# Mutating a minibinder against an HPF/RaiA family protein

The target is a bacterial ribosome-associated protein of the HPF/RaiA family: MSNLEVSVSSRGDVDEQSKDYAREKISRVAAYTDAPILVASVKLHQEPNPSQARPAMAEAVLDVNGRPVRAHVAASAMEEAIDLLEDRLKRRLDRYRGRREAARRSAGVEDIAWHHGDGPTQRPTYFNRPIDERELVRHKTFALEPMSVDEAALDLDLLGHDFYLFSETTSNGDAVIAHGDGMLMLLSVDPDAVDLEGCVAEVSLSGVRPGVLDTDAAIALLESTQDKFVFYVDADTERGRVLYHRYDGHYGLITST

The starting binder has three helices and 63 residues: MSEEELFEFLIELARKWLRKYSKNGRSFRNDRAVRKIARLILRAYYRYGISIDLILRLWRRLR

Predicted complex (target, then binder):
């Protein structure tokens, strides 16, 4: 068994018993892979809003031999959320161990997929947190190498993401692929250099160059519009970034580095 | 499931995926586009360690 140490953080009314429960349950997840788990973090959030049907939220990120494995859940109670989180992580990790999961996929756990938007029509919704309480949550894109638009479009769907930051091969520039209004939408730091010849997916390429902003300016822009996200070039790193509203009312920031 | 059986399944998944993203009557007149997408899905399967369960969830979402 792995000696995995799990970092647990919390927001809202989450007692120490729940944090200990999460630490214990997630630490056992390492048995479901032979690959080294380099980092494990869990975030627990108890929503105080009495009208919320699933106020207990849990998120985990595992670094499995350099590849991030994520799960998000929401439930009516925190122990239930933690149990669902463990089960989802176990299912995702079985693939790395080379077990018989493919042959026995009939045990498919019903996926309460936070990333997928569980309704037939998804409006951009998030918990309306006071602006002065919103925090910035950073993480790197899953796109570890340059890829084609067709590859990124498939990754977007397979991973269940709303948007996907990648380095686009024809332009050698940072780009975002996202689900638009009934069509895939592509944004690029250099849209004039993008060549979609041979691309099989139908995408709408925006001709608009993203602004060069620092993160505070990107936050102000996100707050001033009804857009789901802001794609911009970071003034310090000169790389593309995506800033968005997380489900919990904090800001999410996706970086390439 | 054998790798051959997986690839046959991915061919059908690629067809469903392509139908979702074709709105102007653009024809996939031969297997070339379908096979390209199936190979890309297979590459993502190995790269991310995606379980068959995740692929089946995508299948269901594509109607």
């Amino acid at each position: 068994m792995s000696n995995l140490e799990v970092s647990v953080s919390s927001r809202g009314d989450v007692d120490e018993q729940s944090k200990d429960y999460a630490r214990e349950k997630i630490s056992r997840v390492a048995a479901y892979t032979d690959a080294p788990i380099l980092v494990a973090s869990v975030k627990l959030h108890q929503e105080p809003n009495p009208s919320q049907a699933r106020p207990a939220m849990a998120e985990a990120v595992l670094d499995v031999n350099g590849r991030p494995v994520r799960a998000h859940v929401a439930a009516s109670a925190m122990e239930e959320a933690i149990d669902l989180l463990e089960d989802r992580l176990k299912r995702r990790l079985d693939r790395y161990r080379g077990r018989r999961e493919a042959a026995r996929r009939s045990a498919g756990v019903e996926d309460i997929a936070w990333h997928h938007g569980d309704g037939p029509t998804q409006r951009p919704t998030y918990f309306n947190r006071p602006i002065d309480e919103r925090e910035l949550v950073r993480h790197k894109t899953f796109a570890l190498e340059p890829m084609s638009v067709d590859e990124a479009a498939l990754d977007l769907d397979l991973l269940g993401h709303d948007f996907y930051l990648f380095s686009e091969t024809t332009s050698n520039g940072d780009a975002v692929i996202a689900h638009g209004d009934g069509m895939l939408m592509l944004l690029s730091v250099d849209p004039d250099a993008v060549d979609l010849e041979g691309c099989v997916a139908e995408v709408s390429l925006s001709g608009v160059r993203p602004g060069v902003l620092d993160t505070d300016a990107a936050i102000a822009l996100l707050e001033s519009t009804q857009d789901k996200f802001v794609f911009y070039v970071d003034a310090d790193t000169e790389r593309g970034r995506v800033l968005y509203h997380r489900y919990d009312g904090h800001y999410g920031l996706i970086t390439s580095t | 499931m054998s790798e051959e059986e997986l690839f046959e399944f991915l061919i059908e998944l690629a067809r469903k995926w392509l139908r979702k993203y074709s709105k102007n009557g653009r024809s996939f007149r031969n297997d070339r586009a379908v096979r390209k997408i199936a190979r890309l899905i297979l590459r993502a399967y190995y790269r991310y360690g995606i379980s068959i369960d995740l692929i089946l969830r995508l299948w269901r979402r594509l109607r």

The target site combines hydrophobic Leu154, Leu158 and Val200 with acidic Asp150, Glu151, Asp155 and Asp157. Throughout, residues numbered 100 or higher are the target's, and the others are the binder's.

Nothing here has been assayed: all structures and effects on binding are a model's predictions. Each variant is made from the best design so far, called the reference, and compared with it.

## K23H

Lys23, in a binder loop, grazes the target's Met183 and Glu202. Would you expect K23H to help this binder engage the target?

Result: No, it should greatly hinder engagement. The variant has no reliable binding pose. Histidine may lack lysine's reach and charge near Glu202, though such light contacts hardly explain so large a loss.

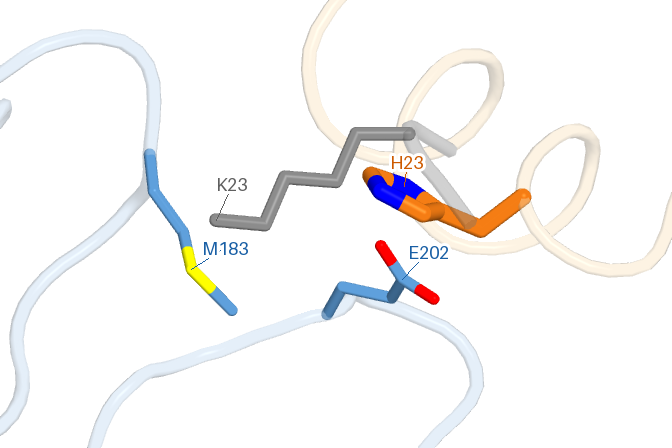
K23H near Met183 and Glu202, with the old side chain gray, the new one orange and target residues blue. The close-ups each come from a single predicted structure, whose polar contacts are dashed; the text counts only contacts that most of the models share.

## I41Y and R43V

On helix 2, Ile41 rests against Leu154 and Arg43 forms a salt bridge with Glu151. Will the target be bound less tightly after I41Y and R43V?

Result: Yes, far less tightly, by prediction. The binder cannot be placed with confidence. Tyrosine may crowd Leu154, and valine cannot form a salt bridge, so either could be responsible.

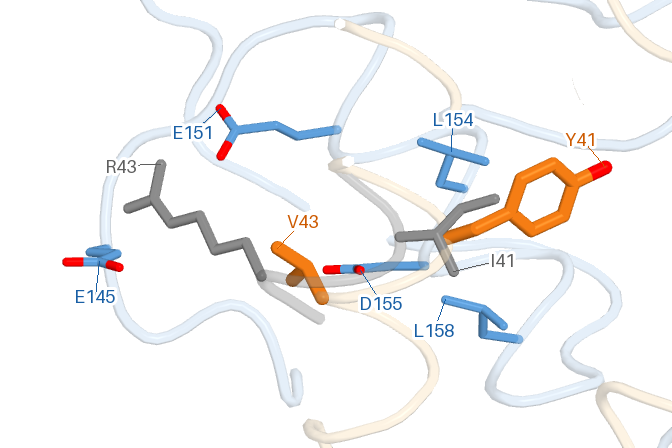
I41Y and R43V overlaid on the reference pose, with Glu145, Glu151, Leu154, Asp155 and Leu158.

## L56F

Leu56, on helix 3, makes no lasting contact with the target. What's the verdict on L56F?

Result: Unfavourable, with weaker predicted binding and an uncertain pose. Contacts don't explain this; the larger ring might disturb the binder's own packing.

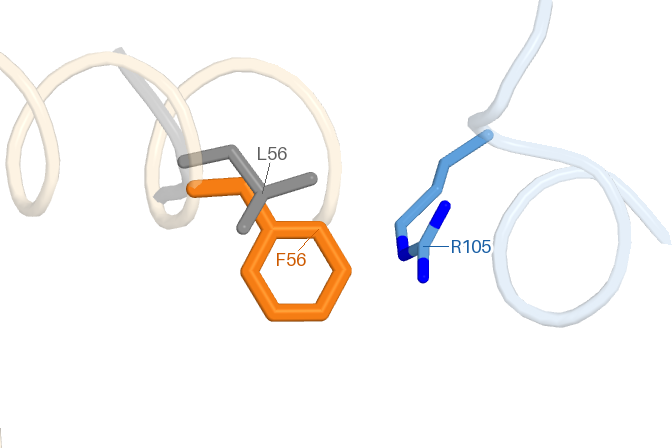
L56F overlaid on the reference pose, with Arg105.

## I52V and R63A

Neither Ile52 on helix 3 nor the terminal Arg63 touches the target consistently. Would you expect I52V and R63A to help engagement?

Result: No, they should hinder it severely. No dependable pose emerges, and the contacts offer no explanation.

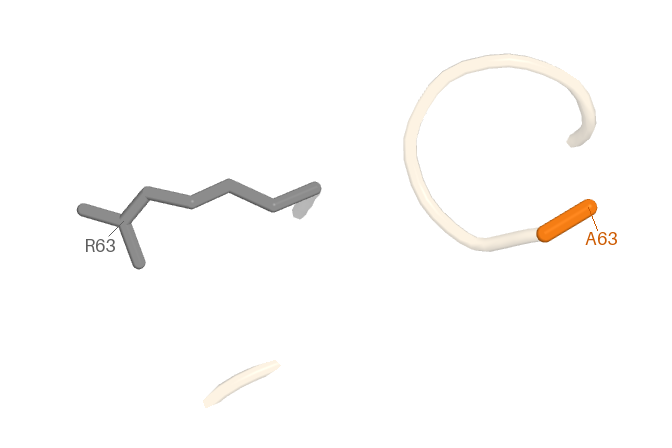
R63A, with no target residue near enough to draw.

## I50L

Ile50, in the loop between helices 2 and 3, lies against Leu158. Will the target be bound less tightly after I50L?

Result: No, it is predicted to be bound more tightly, and this variant becomes the reference. Leu50 itself has no stable target contact, but the binder shifts: Leu54 now meets Leu158, and Arg61 hydrogen-bonds to that residue's backbone. Moving the side chain's branch point may let helix 3 settle better.

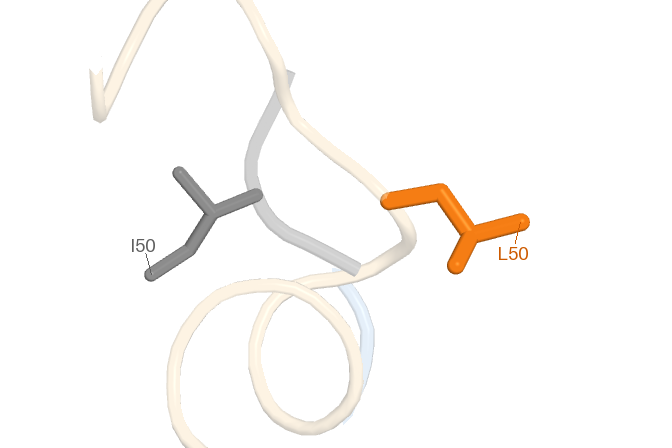
I50L, with no target residue near enough to draw.

## L40F and I41L

On helix 2, Leu40 contacts Asp150 and Glu151, while Ile41 contacts Leu154. What's the verdict on L40F and I41L?

Result: Very unfavourable, with much weaker predicted binding. The model finds no convincing pose. This helix face may tolerate reshaping poorly, but the two effects cannot be separated.

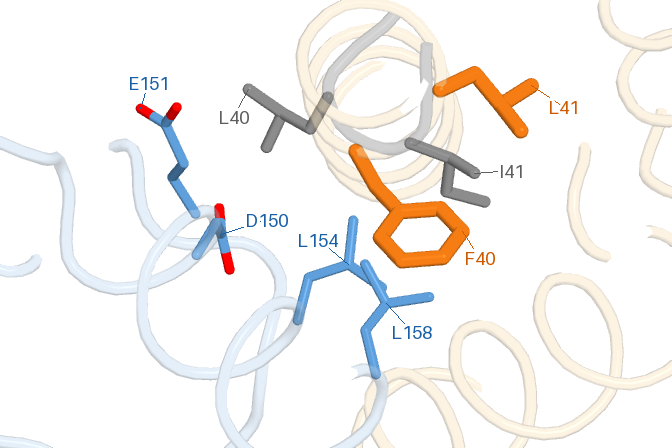
L40F and I41L overlaid on the reference pose, with Asp150, Glu151, Leu154 and Leu158.

## A33I and L58V

Ala33 on helix 2 touches Val200, and Leu58 on helix 3 lies across Asp157 and Leu158. Would you expect A33I and L58V to help engagement?

Result: No, they should hinder it greatly. Ile33 still touches Val200, but Val58 reaches only Leu158. The pose shifts, and Leu54 and Arg61 lose their links to Leu158, suggesting a looser hold by helix 3.

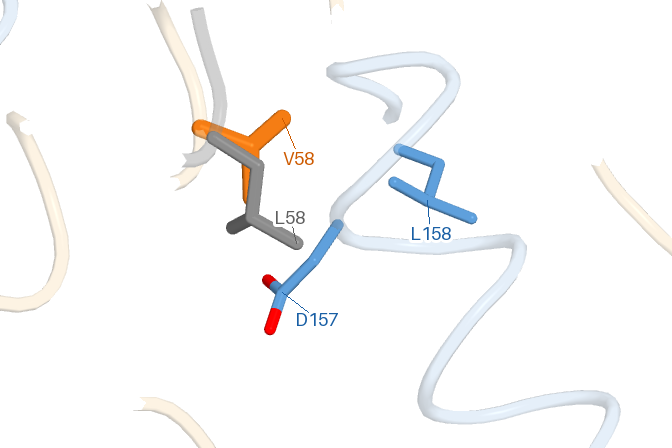
L58V beside Asp157 and Leu158.

## A33I

The reference still has the small Ala33 against Val200. Will the target be bound less tightly after A33I alone?

Result: No, the model has it bound more tightly, so A33I is carried forward. Ile33 probably offers Val200 more hydrophobic surface, and in the adjusted pose Arg47 meets Met147 and Tyr48 meets Phe142. The previous variant differs only by L58V, which identifies that mutation as the source of its loss.

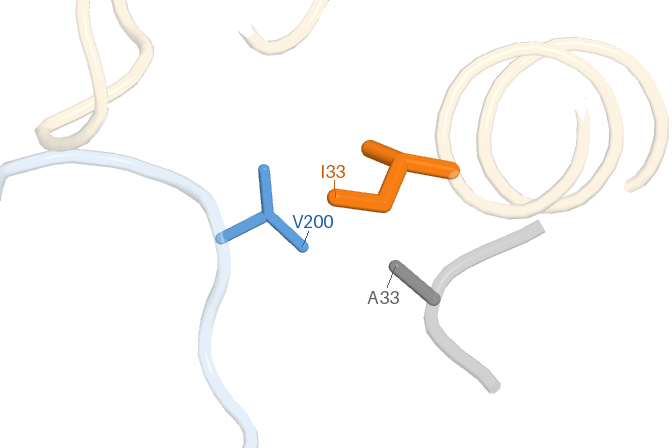
A33I beside Val200.

## Y21W, I41F and D53S

Tyr21 on helix 1 hydrogen-bonds to Asp157, nestles against it, His179 and Leu184, and pairs backbones with Glu202. Ile41 touches Leu154, and Asp53 on helix 3 forms a salt bridge with Arg100. What's the verdict on Y21W, I41F and D53S?

Result: Unfavourable, with weaker computed binding. Trp21 keeps the hydrogen bonds and reaches Met183, while Phe41 adds Leu158. However, the salt bridge disappears, and the shifted pose separates Leu40 from Asp150 and Arg47 from Met147. These losses may outweigh the new packing.

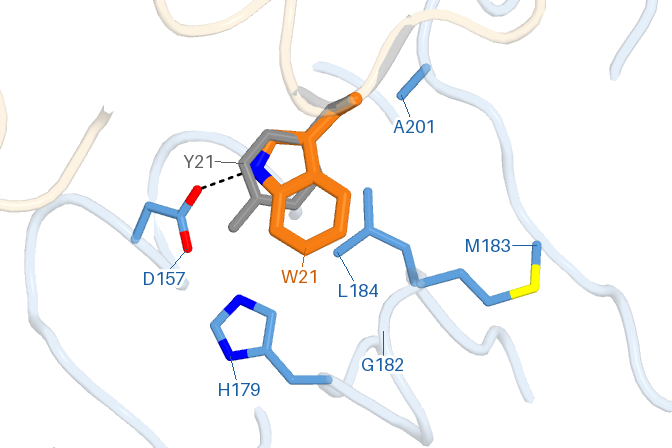
Y21W among Asp157, His179, Met183 and Leu184.

## I37F

Ile37, on helix 2, sits against Leu154. Would you expect I37F to help engagement?

Result: No, it should strongly hinder engagement. Phe37 keeps Leu154 and gains Asp150, but the binder moves. Leu40 leaves Asp150, Arg47 leaves Met147, and Arg61 loses its hydrogen bond to the Asp157 backbone. In this sequence, fitting the ring seems to come at a cost elsewhere.

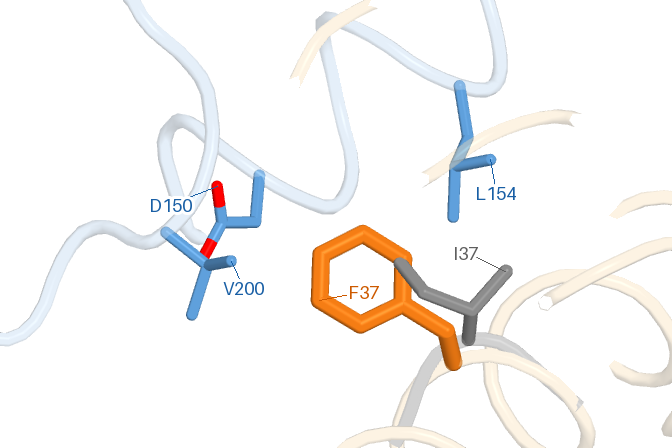
I37F with Asp150, Leu154 and Val200.

## K36R, I52V and L54T

Lys36 on helix 2 forms a salt bridge with Asp150. On helix 3, Ile52 now touches Arg100, and Leu54 only brushes Leu158 and Leu159. Will the target be bound less tightly after K36R, I52V and L54T?

Result: Yes, much weaker binding is expected, with no trustworthy pose. Arginine keeps the charge but changes its geometry, and the other mutations remove hydrophobic bulk. Both variants containing I52V fare badly, though neither isolates it.

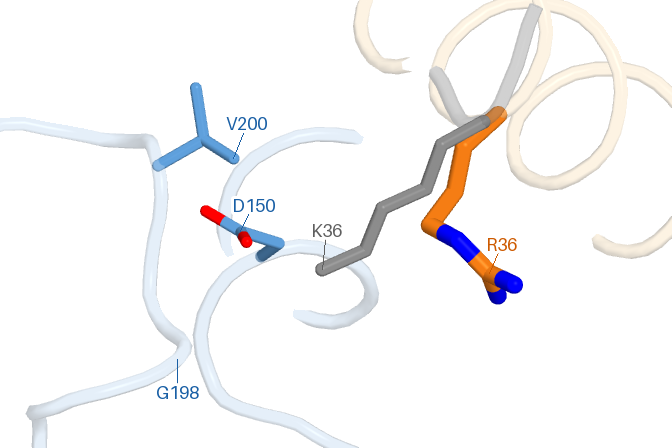
K36R overlaid on the reference pose, with Asp150, Gly198 and Val200.

## L18W, Y21N and Y48V

On helix 1, Leu18 skims Val200 and Tyr21 engages Asp157, His179, Leu184 and Glu202. Tyr48 on helix 2 lies against Phe142, Asp155 and Leu159, hydrogen-bonding to Asp155 and Tyr164. What's the verdict on L18W, Y21N and Y48V?

Result: Very unfavourable, with far weaker modelled binding and no settled pose. Losing two well-connected tyrosines is a plausible cause, though the bulky Trp18 could contribute.

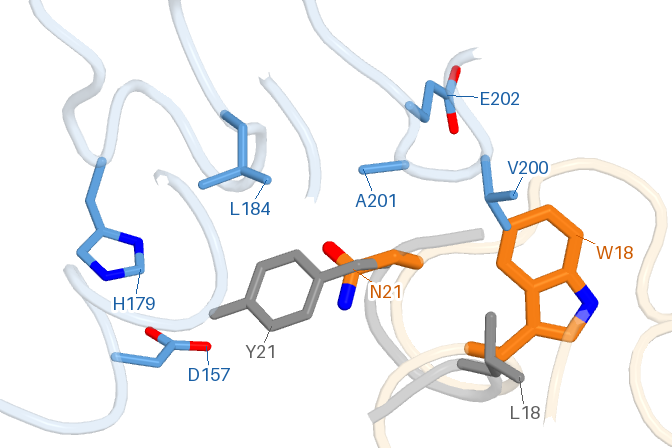
L18W and Y21N overlaid on the reference pose, with Asp157, His179, Leu184, Val200 and Glu202.

## S27A and I37F

Ser27, in the loop after helix 1, lightly touches Val200, and Ile37 rests on Leu154. Would you expect S27A and I37F to help engagement?

Result: Yes, they should help, and both enter the reference. Phe37 now spans Asp150, Leu154 and Val200. In the new pose Trp17 gains Leu184, and Ile41 and Leu50 gain Leu158, although Tyr21 loses Asp157 and Leu40 loses Asp150.

Only S27A separates this variant from I37F alone, yet Ala27 still just grazes Val200. It may act indirectly, adjusting the loop so that the ring fits.

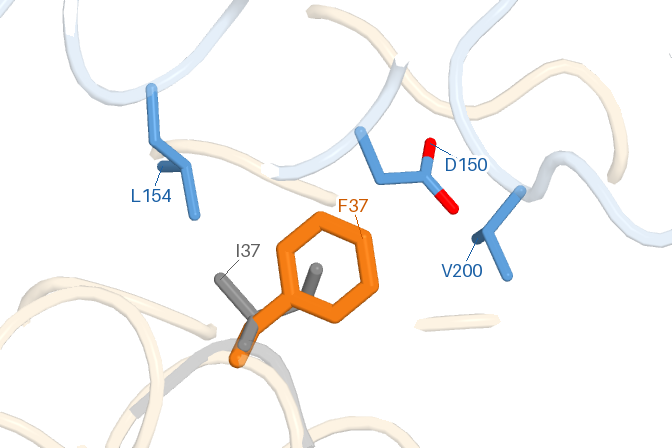
I37F with Asp150, Leu154 and Val200.

## I11K, L54T and I55L

Ile11 on helix 1 and Leu54 and Ile55 on helix 3 have no persistent target contacts in this reference. Will the target be bound less tightly after I11K, L54T and I55L?

Result: No, tighter binding is predicted, and all three are kept. Thr54 and Leu55 merely brush Leu158, and Lys11 makes no regular contact, so contacts explain little. Extra positive charge may suit the acidic site, but no single mutation can be credited.

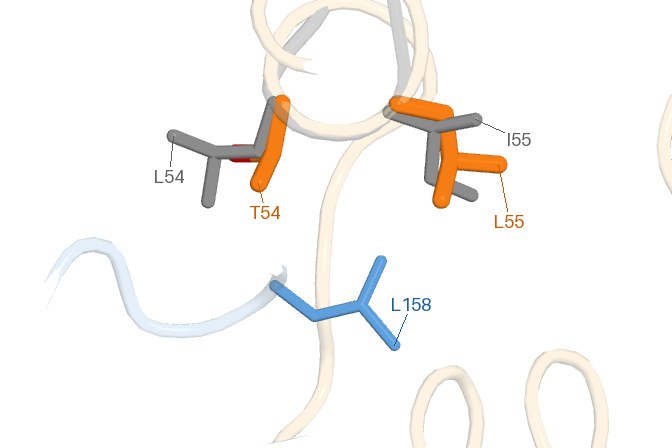
L54T and I55L near Leu158.

## Y21E and L40I

Tyr21 lies against His179 and Leu184 and keeps its backbone bond to Glu202. Leu40 contacts Glu151 and Leu154. What's the verdict on Y21E and L40I?

Result: Very unfavourable, with much weaker predicted binding and no credible pose. Glutamate replaces an aromatic ring with negative charge near an acidic surface, and isoleucine branches closer to the helix backbone. Either might spoil the fit.

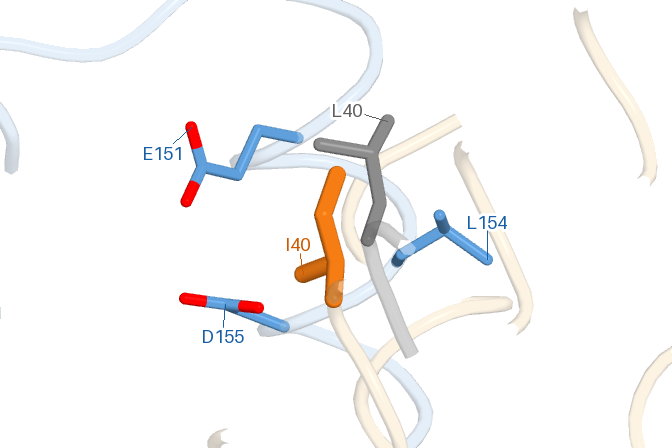
L40I overlaid on the reference pose, with Glu151, Leu154 and Asp155.

## S22A

The loop residue Ser22 makes glancing contact with Val200, Ala201 and Glu202. Would you expect S22A to help engagement?

Result: No, predicted engagement is about the same, and the reference stays. Ala22 keeps those light contacts, suggesting that the hydroxyl contributes little.

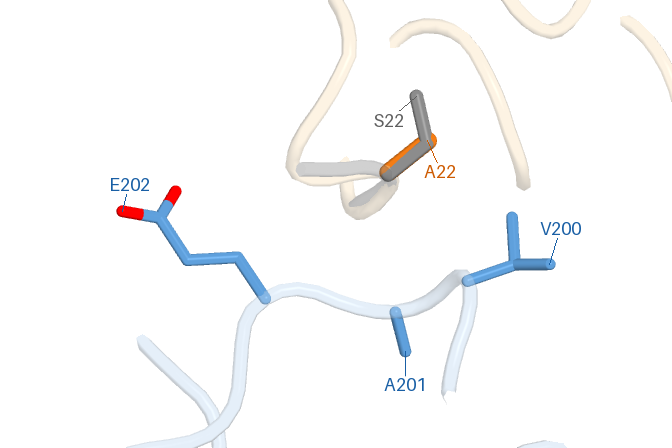
S22A beside Val200, Ala201 and Glu202.

## The resulting design

The best design carries I11K, S27A, A33I, I37F, I50L, L54T and I55L. Its interface is modelled with confidence, and its predicted binding is far better than the starting binder's.

Its sequence is: MSEEELFEFLKELARKWLRKYSKNGRAFRNDRIVRKFARLILRAYYRYGLSIDTLLRLWRRLR

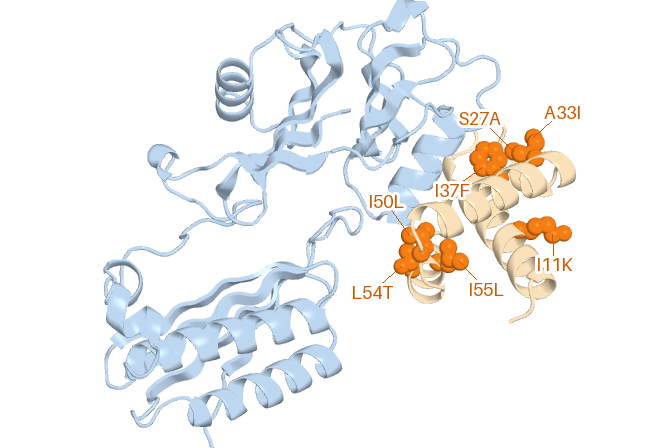
The whole complex, with the target pale blue, the binder pale orange and mutated side chains as orange spheres.

## What does this target want from a binder?

The predictions favour hydrophobic cover for the target's Leu154, Leu158 and Val200. The binder supplies it through aliphatic Ile33, Leu40, Ile41, Leu50 and Leu58, plus aromatic Phe37 when Ala27 accompanies it.

Around that patch they favour aromatic and positive side chains. Trp17 and Tyr48 combine packing with hydrogen bonds to Asp157 and Asp155 respectively, and Tyr21 covers His179 and Leu184. Arg43 and Arg47 pair with Glu151, and Arg47 also with Asp155. Lys23 hydrogen-bonds to the target backbone at Leu196, Cys199 and Val200.

They argue against histidine at binder position 23, phenylalanine at 56, valine at 58, and Phe37 alongside Ser27. Replacing Tyr21, Leu40, Ile41, Arg43, Tyr48 or Ile52 also looks risky, although that evidence comes only from combined mutations.